The target is an MmcQ-like protein from Rhodanobacteraceae.

Target sequence: MTSKQAHGLTAIQLDALCGKWPGVTRDIKWGADLVFSVGGKMFAVTPSDGSEGGRLSCKVADERFLELTDQPGVIPAPYMARAHWISITEPRRFSTAELEMFILDAYILVRAKLTKKLQAQLGELPTWKAKK

Starting binder sequence: MTRLERFQEYFDRLAAGRATREELEEVLRLIGGAMKQLHDMLGVDLPDSAYRPENITLLAAKDGTVTIELAGMVYPFTRKPAVNMVDFWLKSQ

Computed backbone of the complex, before any changes:
Amino acid sequence: MTSKQAHGLTAIQLDALCGKWPGVTRDIKWGADLVFSVGGKMFAVTPSDGSEGGRLSCKVADERFLELTDQPGVIPAPYMARAHWISITEPRRFSTAELEMFILDAYILVRAKLTKKLQAQLGELPTWKAKK
Amino acid sequence: MTRLERFQEYFDRLAAGRATREELEEVLRLIGGAMKQLHDMLGVDLPDSAYRPENITLLAAKDGTVTIELAGMVYPFTRKPAVNMVDFWLKSQ
């Protein structure tokens, strides 16, 4: 059963989801954003203090960018739209599971564009359903 | 004055329509550097020349927004995001 959240995934929940995935690092950038990266390439961003209603920005598949940004509460990510990033400005429109899948997909997409040497060093891809 | 403090002053003068040519060029150089840094972290594949001041078009709006056109995309900068991105880039140099 999916749970209803007022602000989507908190920074703590997001870190608990993806912080231990192979090669993930996290940093505060631009003064206030918690940024998750794999192999030095960003895949997800949220305000570190949970502001902006828990806004969640992430990489999406190139072919899904237009359909996703056509939905209410989803816009092209500021400054990052050329890379086909979206900002989910109203995360309450999505279930927790849907938000988690956005993040897993973003990690997989960004990791897949790293060098083959680096990808091999990272090992197996995480799976969302592995959580019990 | 630090380079970041000069950027803040020049950005404010530019947004008010009062920047000199040299101040405009410095604003573009700093924004271009910050955008290149962001795009590198995102994996955007553009030539380095796209981020040079001579290849960036800038418009200042009366509401204080500075709009940049870079490689065919438009980016509206307000003061705080601009300062934060430039600050982050300068600290990484």

All structures and binding outcomes here are computed predictions, and none has been tested by experiment.

Round 1 makes the substitution P81→V in the binder's third helix, where proline rests against Y79 in a target loop. The change is expected to reduce affinity sharply. No reliable bound arrangement emerges, so valine's contacts are unknown. Proline's compact ring may both fit the tyrosine and set the local backbone shape.

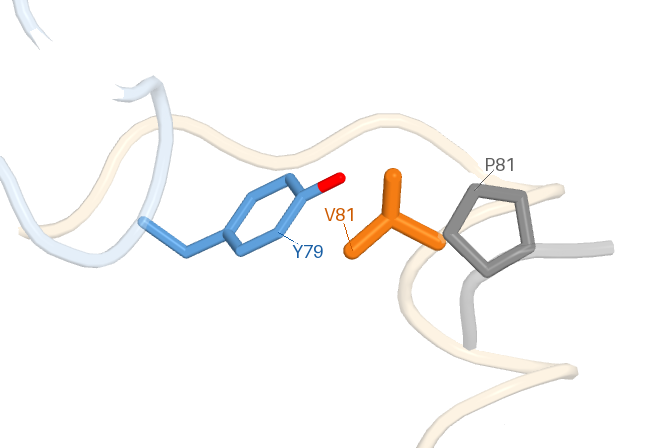
P81→V beside target Y79, with the old side chain in gray, the new one in orange and target residues in blue. Dashes in these pictures mark polar contacts in a single prediction; a bond that most other predictions lack is treated as absent in the text.

Round 2 combines L38→W + V44→A + L46→M. In the binder's second helix, L38 touches target W30, M42, Y79 and M80; in the following loop, V44 meets target R82 and A83, and L46 meets R82. A large reduction in affinity is expected, and the binder cannot be placed with confidence. Tryptophan may crowd an enclosed site while alanine leaves a gap, but their effects cannot be separated.

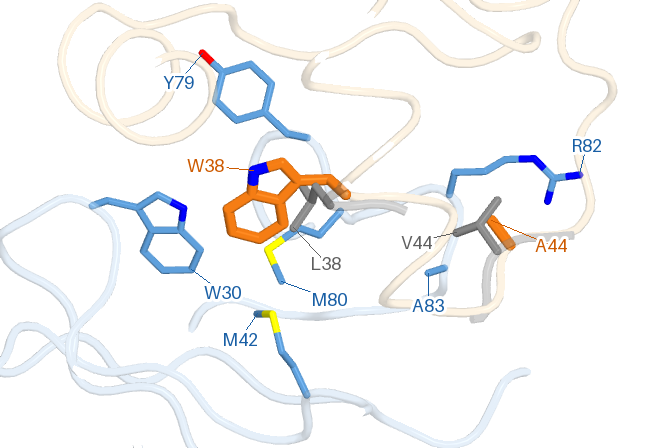
L38→W and V44→A with target W30, M42, Y79, M80, R82 and A83.

Round 3 tries M1→Q at the binder's amino terminus, which has no lasting contact with the target. This is expected to enhance affinity, and the variant replaces the starting binder as the best design so far. Glutamine makes no steady contact either, so the interface does not explain the gain.

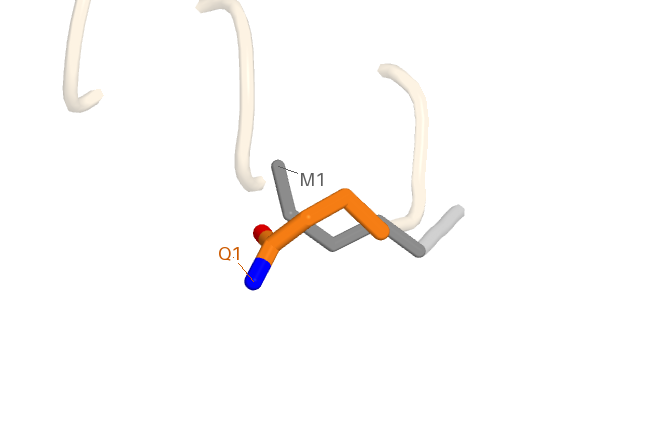
M1→Q, with no target residue near enough to draw.

In round 4, M73→E alters a residue in the binder's third strand that lies against target R82. Enhanced affinity is expected, and E73 is carried forward. Glutamate keeps the contact, and its negative charge plausibly complements the arginine, although no salt bridge is modelled.

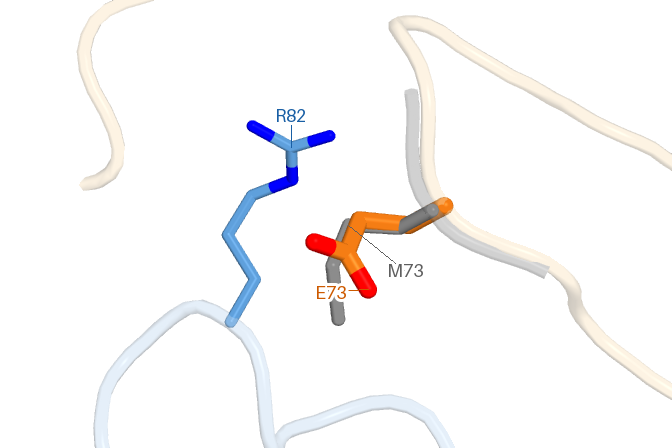
M73→E next to target R82.

Round 5 introduces R52→E at a binder loop position with no steady target contact. Affinity is expected to stay about the same, so R52 remains. The glutamate also stays clear of the target. Elsewhere, binder Y75 gains a hydrogen bond to target R82, without evident benefit.

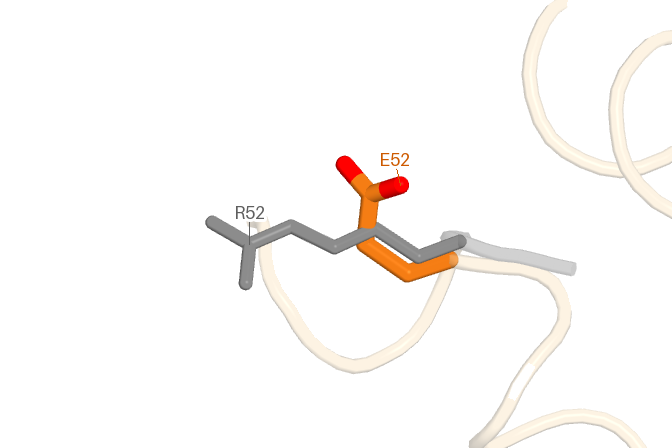
R52→E, with no target residue within drawing range.

Round 6 turns to the binder's third helix with F88→T, replacing a ring that leans on target K29 and W30. The substitution is expected to enhance affinity and joins the best design so far. Threonine preserves both contacts and adds a hydrogen bond to the backbone of W30, suggesting that a small hydroxyl side chain suits this exposed stretch of main chain. The bond from binder Y75 to target R82 also appears, though it made no clear difference in round 5.

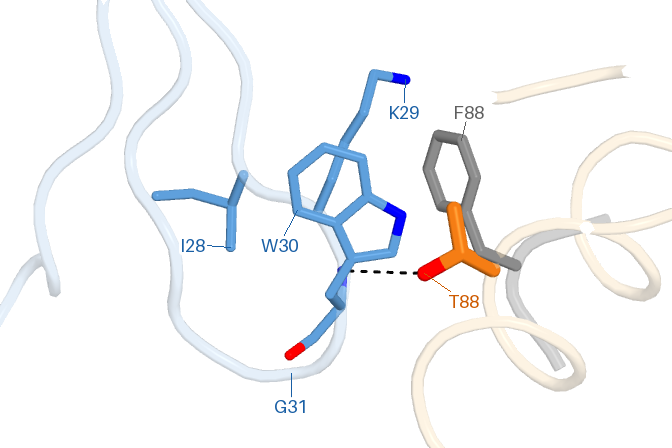
F88→T alongside target I28, K29, W30 and G31.

Round 7 tests A60→E in the binder's first strand, where alanine makes no steady contact with the target. Little change in affinity is expected, and A60 stays. Glutamate likewise finds no partner, which probably explains why the added charge is tolerated.

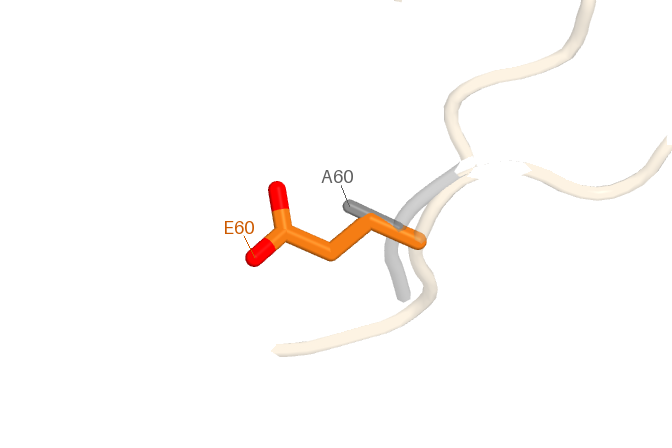
A60→E, with no target residue close enough to show.

Round 8 makes M85→D in the binder's third helix, where methionine contacts both W30 and Y79 of the target. Affinity is expected to fall steeply, and the substitution is dropped. Aspartate only grazes W30 and no longer reaches Y79, while the backbone of binder L70 loses a hydrogen bond to target R82. A short, charged side chain is probably a poor replacement for a flexible, nonpolar one spanning two aromatic rings.

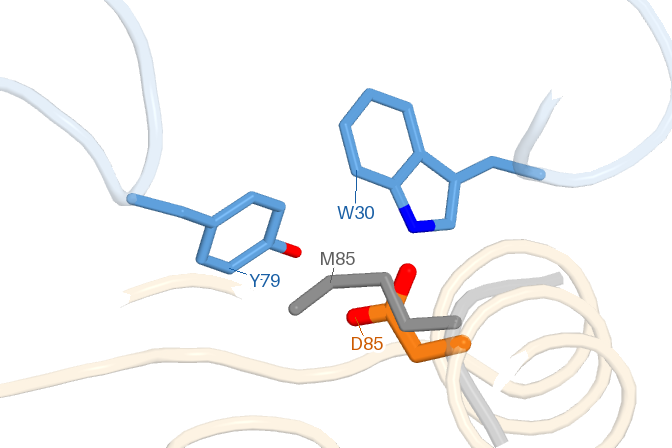
M85→D with target W30 and Y79.

Round 9 brings together H39→F + L46→F + M85→R. Binder H39, in the second helix, and L46 only brush target R82 in the best design so far, while M85 spans target W30 and Y79. The combination is expected to reduce affinity greatly. Both phenylalanines settle against R82, but the new arginine retains only Y79. Binder L38 also loses target Y79, and binder V44 loses R82. Charge at position 85 is a plausible cause, as in round 8, but is not isolated here.

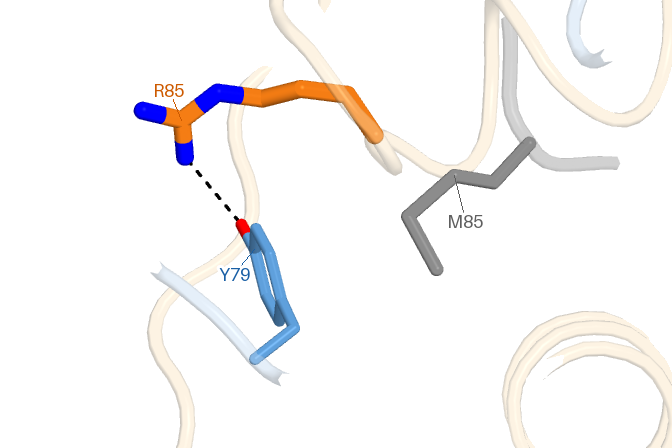
M85→R near target Y79, with the old binder laid onto the new pose.

Round 10 applies E73→V + F77→L + N84→G. In the binder's third strand, E73 touches target R82 and F77 touches Y79; in its third helix, N84 lies against target W30 and hydrogen-bonds to that residue's backbone. The expected result is a major reduction in affinity. Valine and leucine keep their partners, but glycine loses the bond and scarcely reaches W30. Binder H39 gains a bond to the backbone of target Y79, whereas binder M41 loses its contact with W30, and binder L70 and Y75 lose their bonds to R82. Removing the asparagine anchor and the negative charge may both contribute.

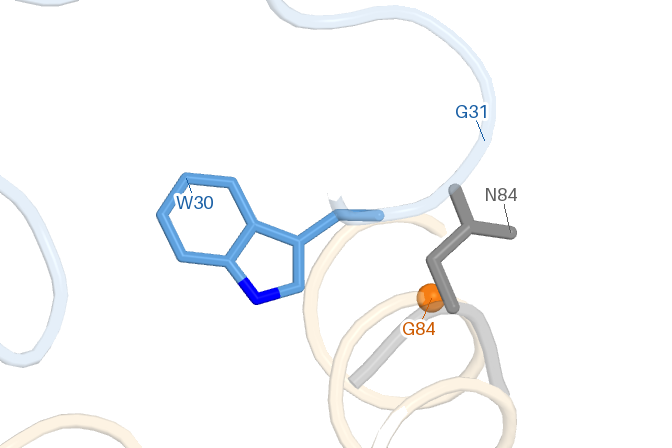
N84→G beside target W30 and G31.

Round 11 consists of H39→R + T78→L + P81→G. Binder H39 lightly touches target R82, loop residue T78 skims target Y79, and P81 sits against that same tyrosine. Together they are expected to reduce affinity severely, and no dependable complex is obtained. Losing the proline again coincides with losing a clear binding mode, although placing an arginine near R82 could also be unfavorable.

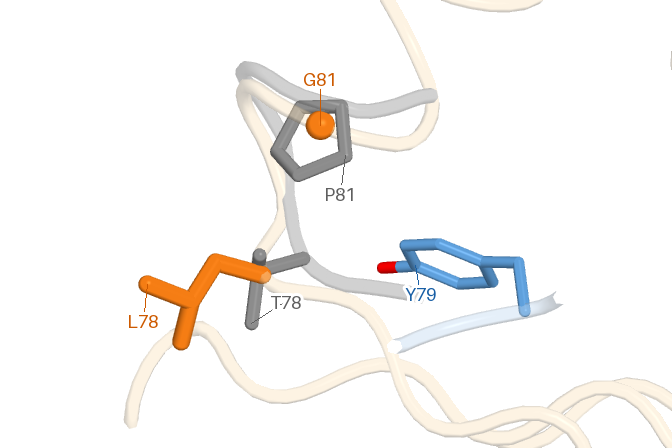
T78→L and P81→G near target Y79, with the variant laid onto the earlier design's pose.

In round 12, T65→I changes a residue in the binder's second strand that has no regular contact with the target. Expected affinity is essentially unchanged, so T65 is retained. Isoleucine also remains outside the interface, where its extra hydrophobic surface presumably has nothing to offer.

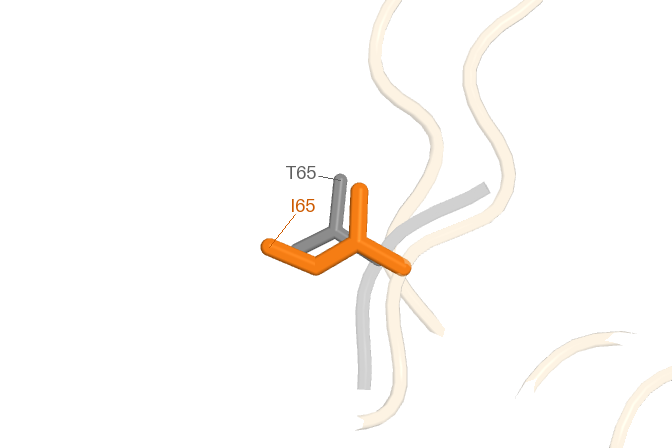
T65→I, with no target residue in drawing range.

Round 13 joins L42→E + A71→L + P76→E. Binder L42, in the second helix, nestles among target M42, M80, A83 and W85. Binder A71 in a loop and P76 in the third strand use their backbones to hydrogen-bond to target R82 and Y79, respectively. A steep drop in affinity is expected, and the binder's position becomes uncertain. Burying glutamate in the leucine's nonpolar pocket is the likeliest problem, though the other substitutions may share responsibility.

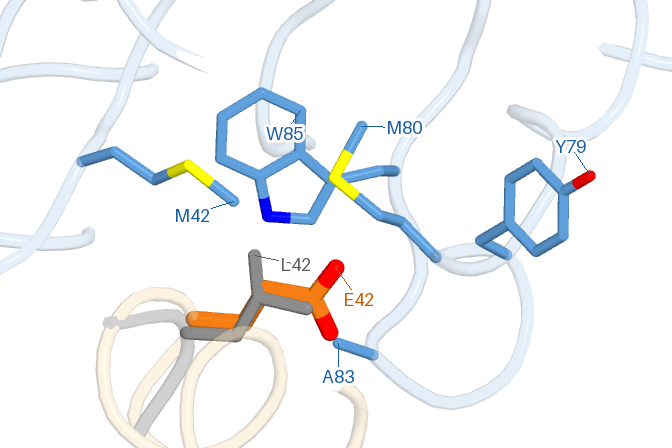
L42→E among target M42, Y79, M80, A83 and W85.

Round 14 examines P47→S, at a binder loop residue without a steady target partner. This is expected to leave affinity much as it is, and the substitution is not adopted. Serine gains no lasting contact, and the loop apparently tolerates losing proline's rigidity.

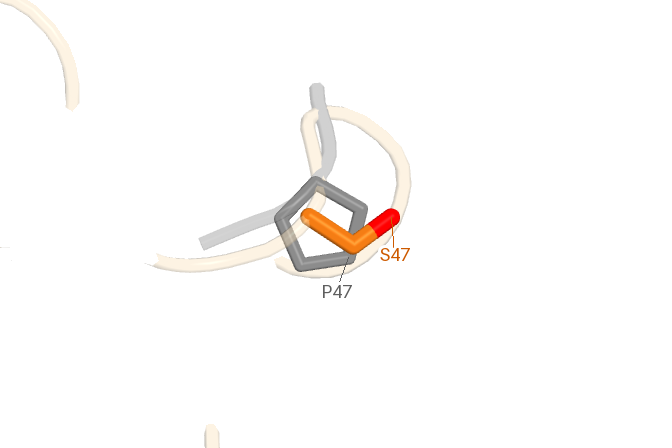
P47→S, with no target residue near enough to appear.

Round 15 combines L46→I + Y75→W + M85→W. Binder L46 grazes target R82, Y75 lies against target Y79 and hydrogen-bonds to R82, and M85 contacts target W30 and Y79. These changes are expected to reduce affinity substantially, and no trustworthy bound structure results. Two bulky tryptophans may overcrowd the region around Y79, and position 75 loses its hydroxyl, but no single cause can be assigned.

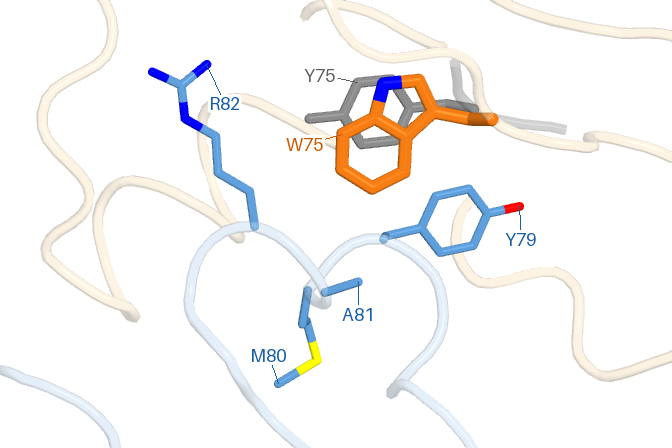
Y75→W with target Y79, M80, A81 and R82.

Round 16 makes P76→S, where the binder's backbone hydrogen-bonds to target Y79. No appreciable change in affinity is expected, and P76 stays. Serine preserves the bond, presumably because the main-chain carbonyl is available with either side chain.

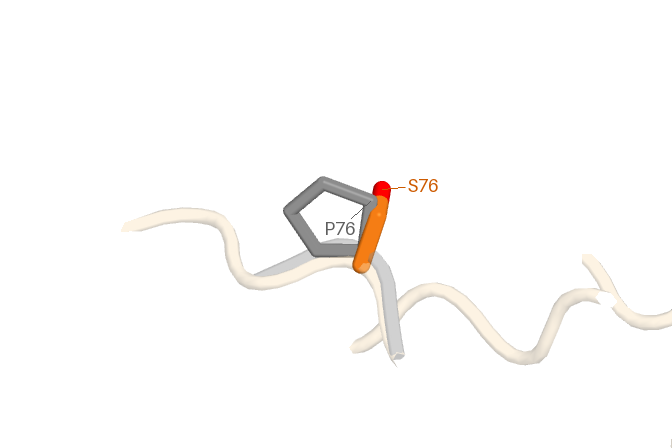
P76→S, with no target residue close enough to be drawn.

Round 17 applies R21→E + E26→A + H39→F, all in the binder's second helix. R21 and E26 have no steady target contacts, and H39 only brushes target R82. The set is expected to enhance affinity, and all three substitutions are kept. Positions 21 and 26 remain outside the interface, while F39 now rests against R82 and binder L38 gives up its contact with target Y79. An aromatic ring can pair favorably with arginine, but F39 cannot take sole credit, since it is never tested alone and also appears in the unfavorable combination of round 9.

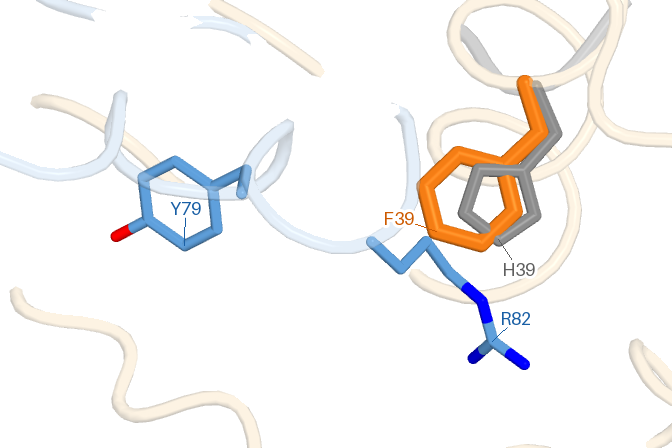
H39→F near target Y79 and R82.

The best design overall carries M1→Q + R21→E + E26→A + H39→F + M73→E + F88→T. It has a confidently modelled interface and is expected to enhance affinity greatly over the starting binder.

Final binder sequence: QTRLERFQEYFDRLAAGRATEEELEAVLRLIGGAMKQLFDMLGVDLPDSAYRPENITLLAAKDGTVTIELAGEVYPFTRKPAVNMVDTWLKSQ

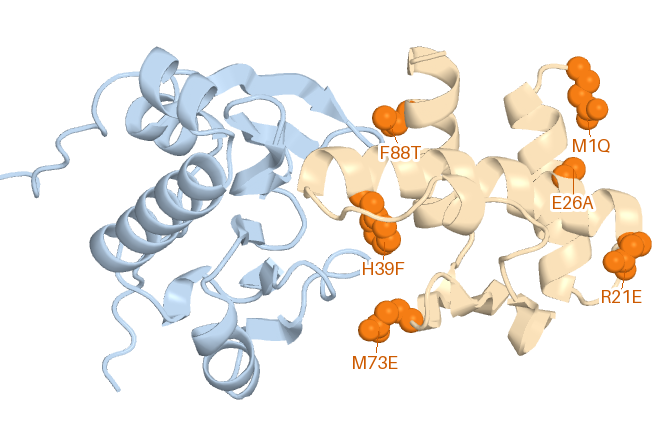
The whole final complex, with the target in pale blue, the binder in pale orange and side chains that differ from the start as orange spheres.

The predictions favor a binder that covers the target's nonpolar surface with closely fitting side chains. Binder L38, M41 and L42 together cover target W30, M42, M80, A83 and W85, while binder D40 and M41 make backbone hydrogen bonds to target K41 and M42. Around target Y79, the favored arrangement retains binder Y75, F77, a proline at 81 and a flexible, nonpolar methionine at 85, which also reaches W30. Position 76 contributes through its backbone and accepts proline or serine.

Polar groups are favored where they have partners. Binder N84 and T88 hydrogen-bond to the backbone of target W30. Target R82 is met by an acidic side chain at binder position 73, the aromatic F39, the nonpolar V44 and hydrogen bonds from Y75 and the backbones of L70 and A71.

The clearest changes to avoid are valine at binder position 81 and aspartate at 85. Evidence from combined substitutions also cautions against charge at 42, tryptophan at 38, 75 or 85, and glycine at 81 or 84. Single substitutions away from the interface mostly leave predicted affinity unchanged.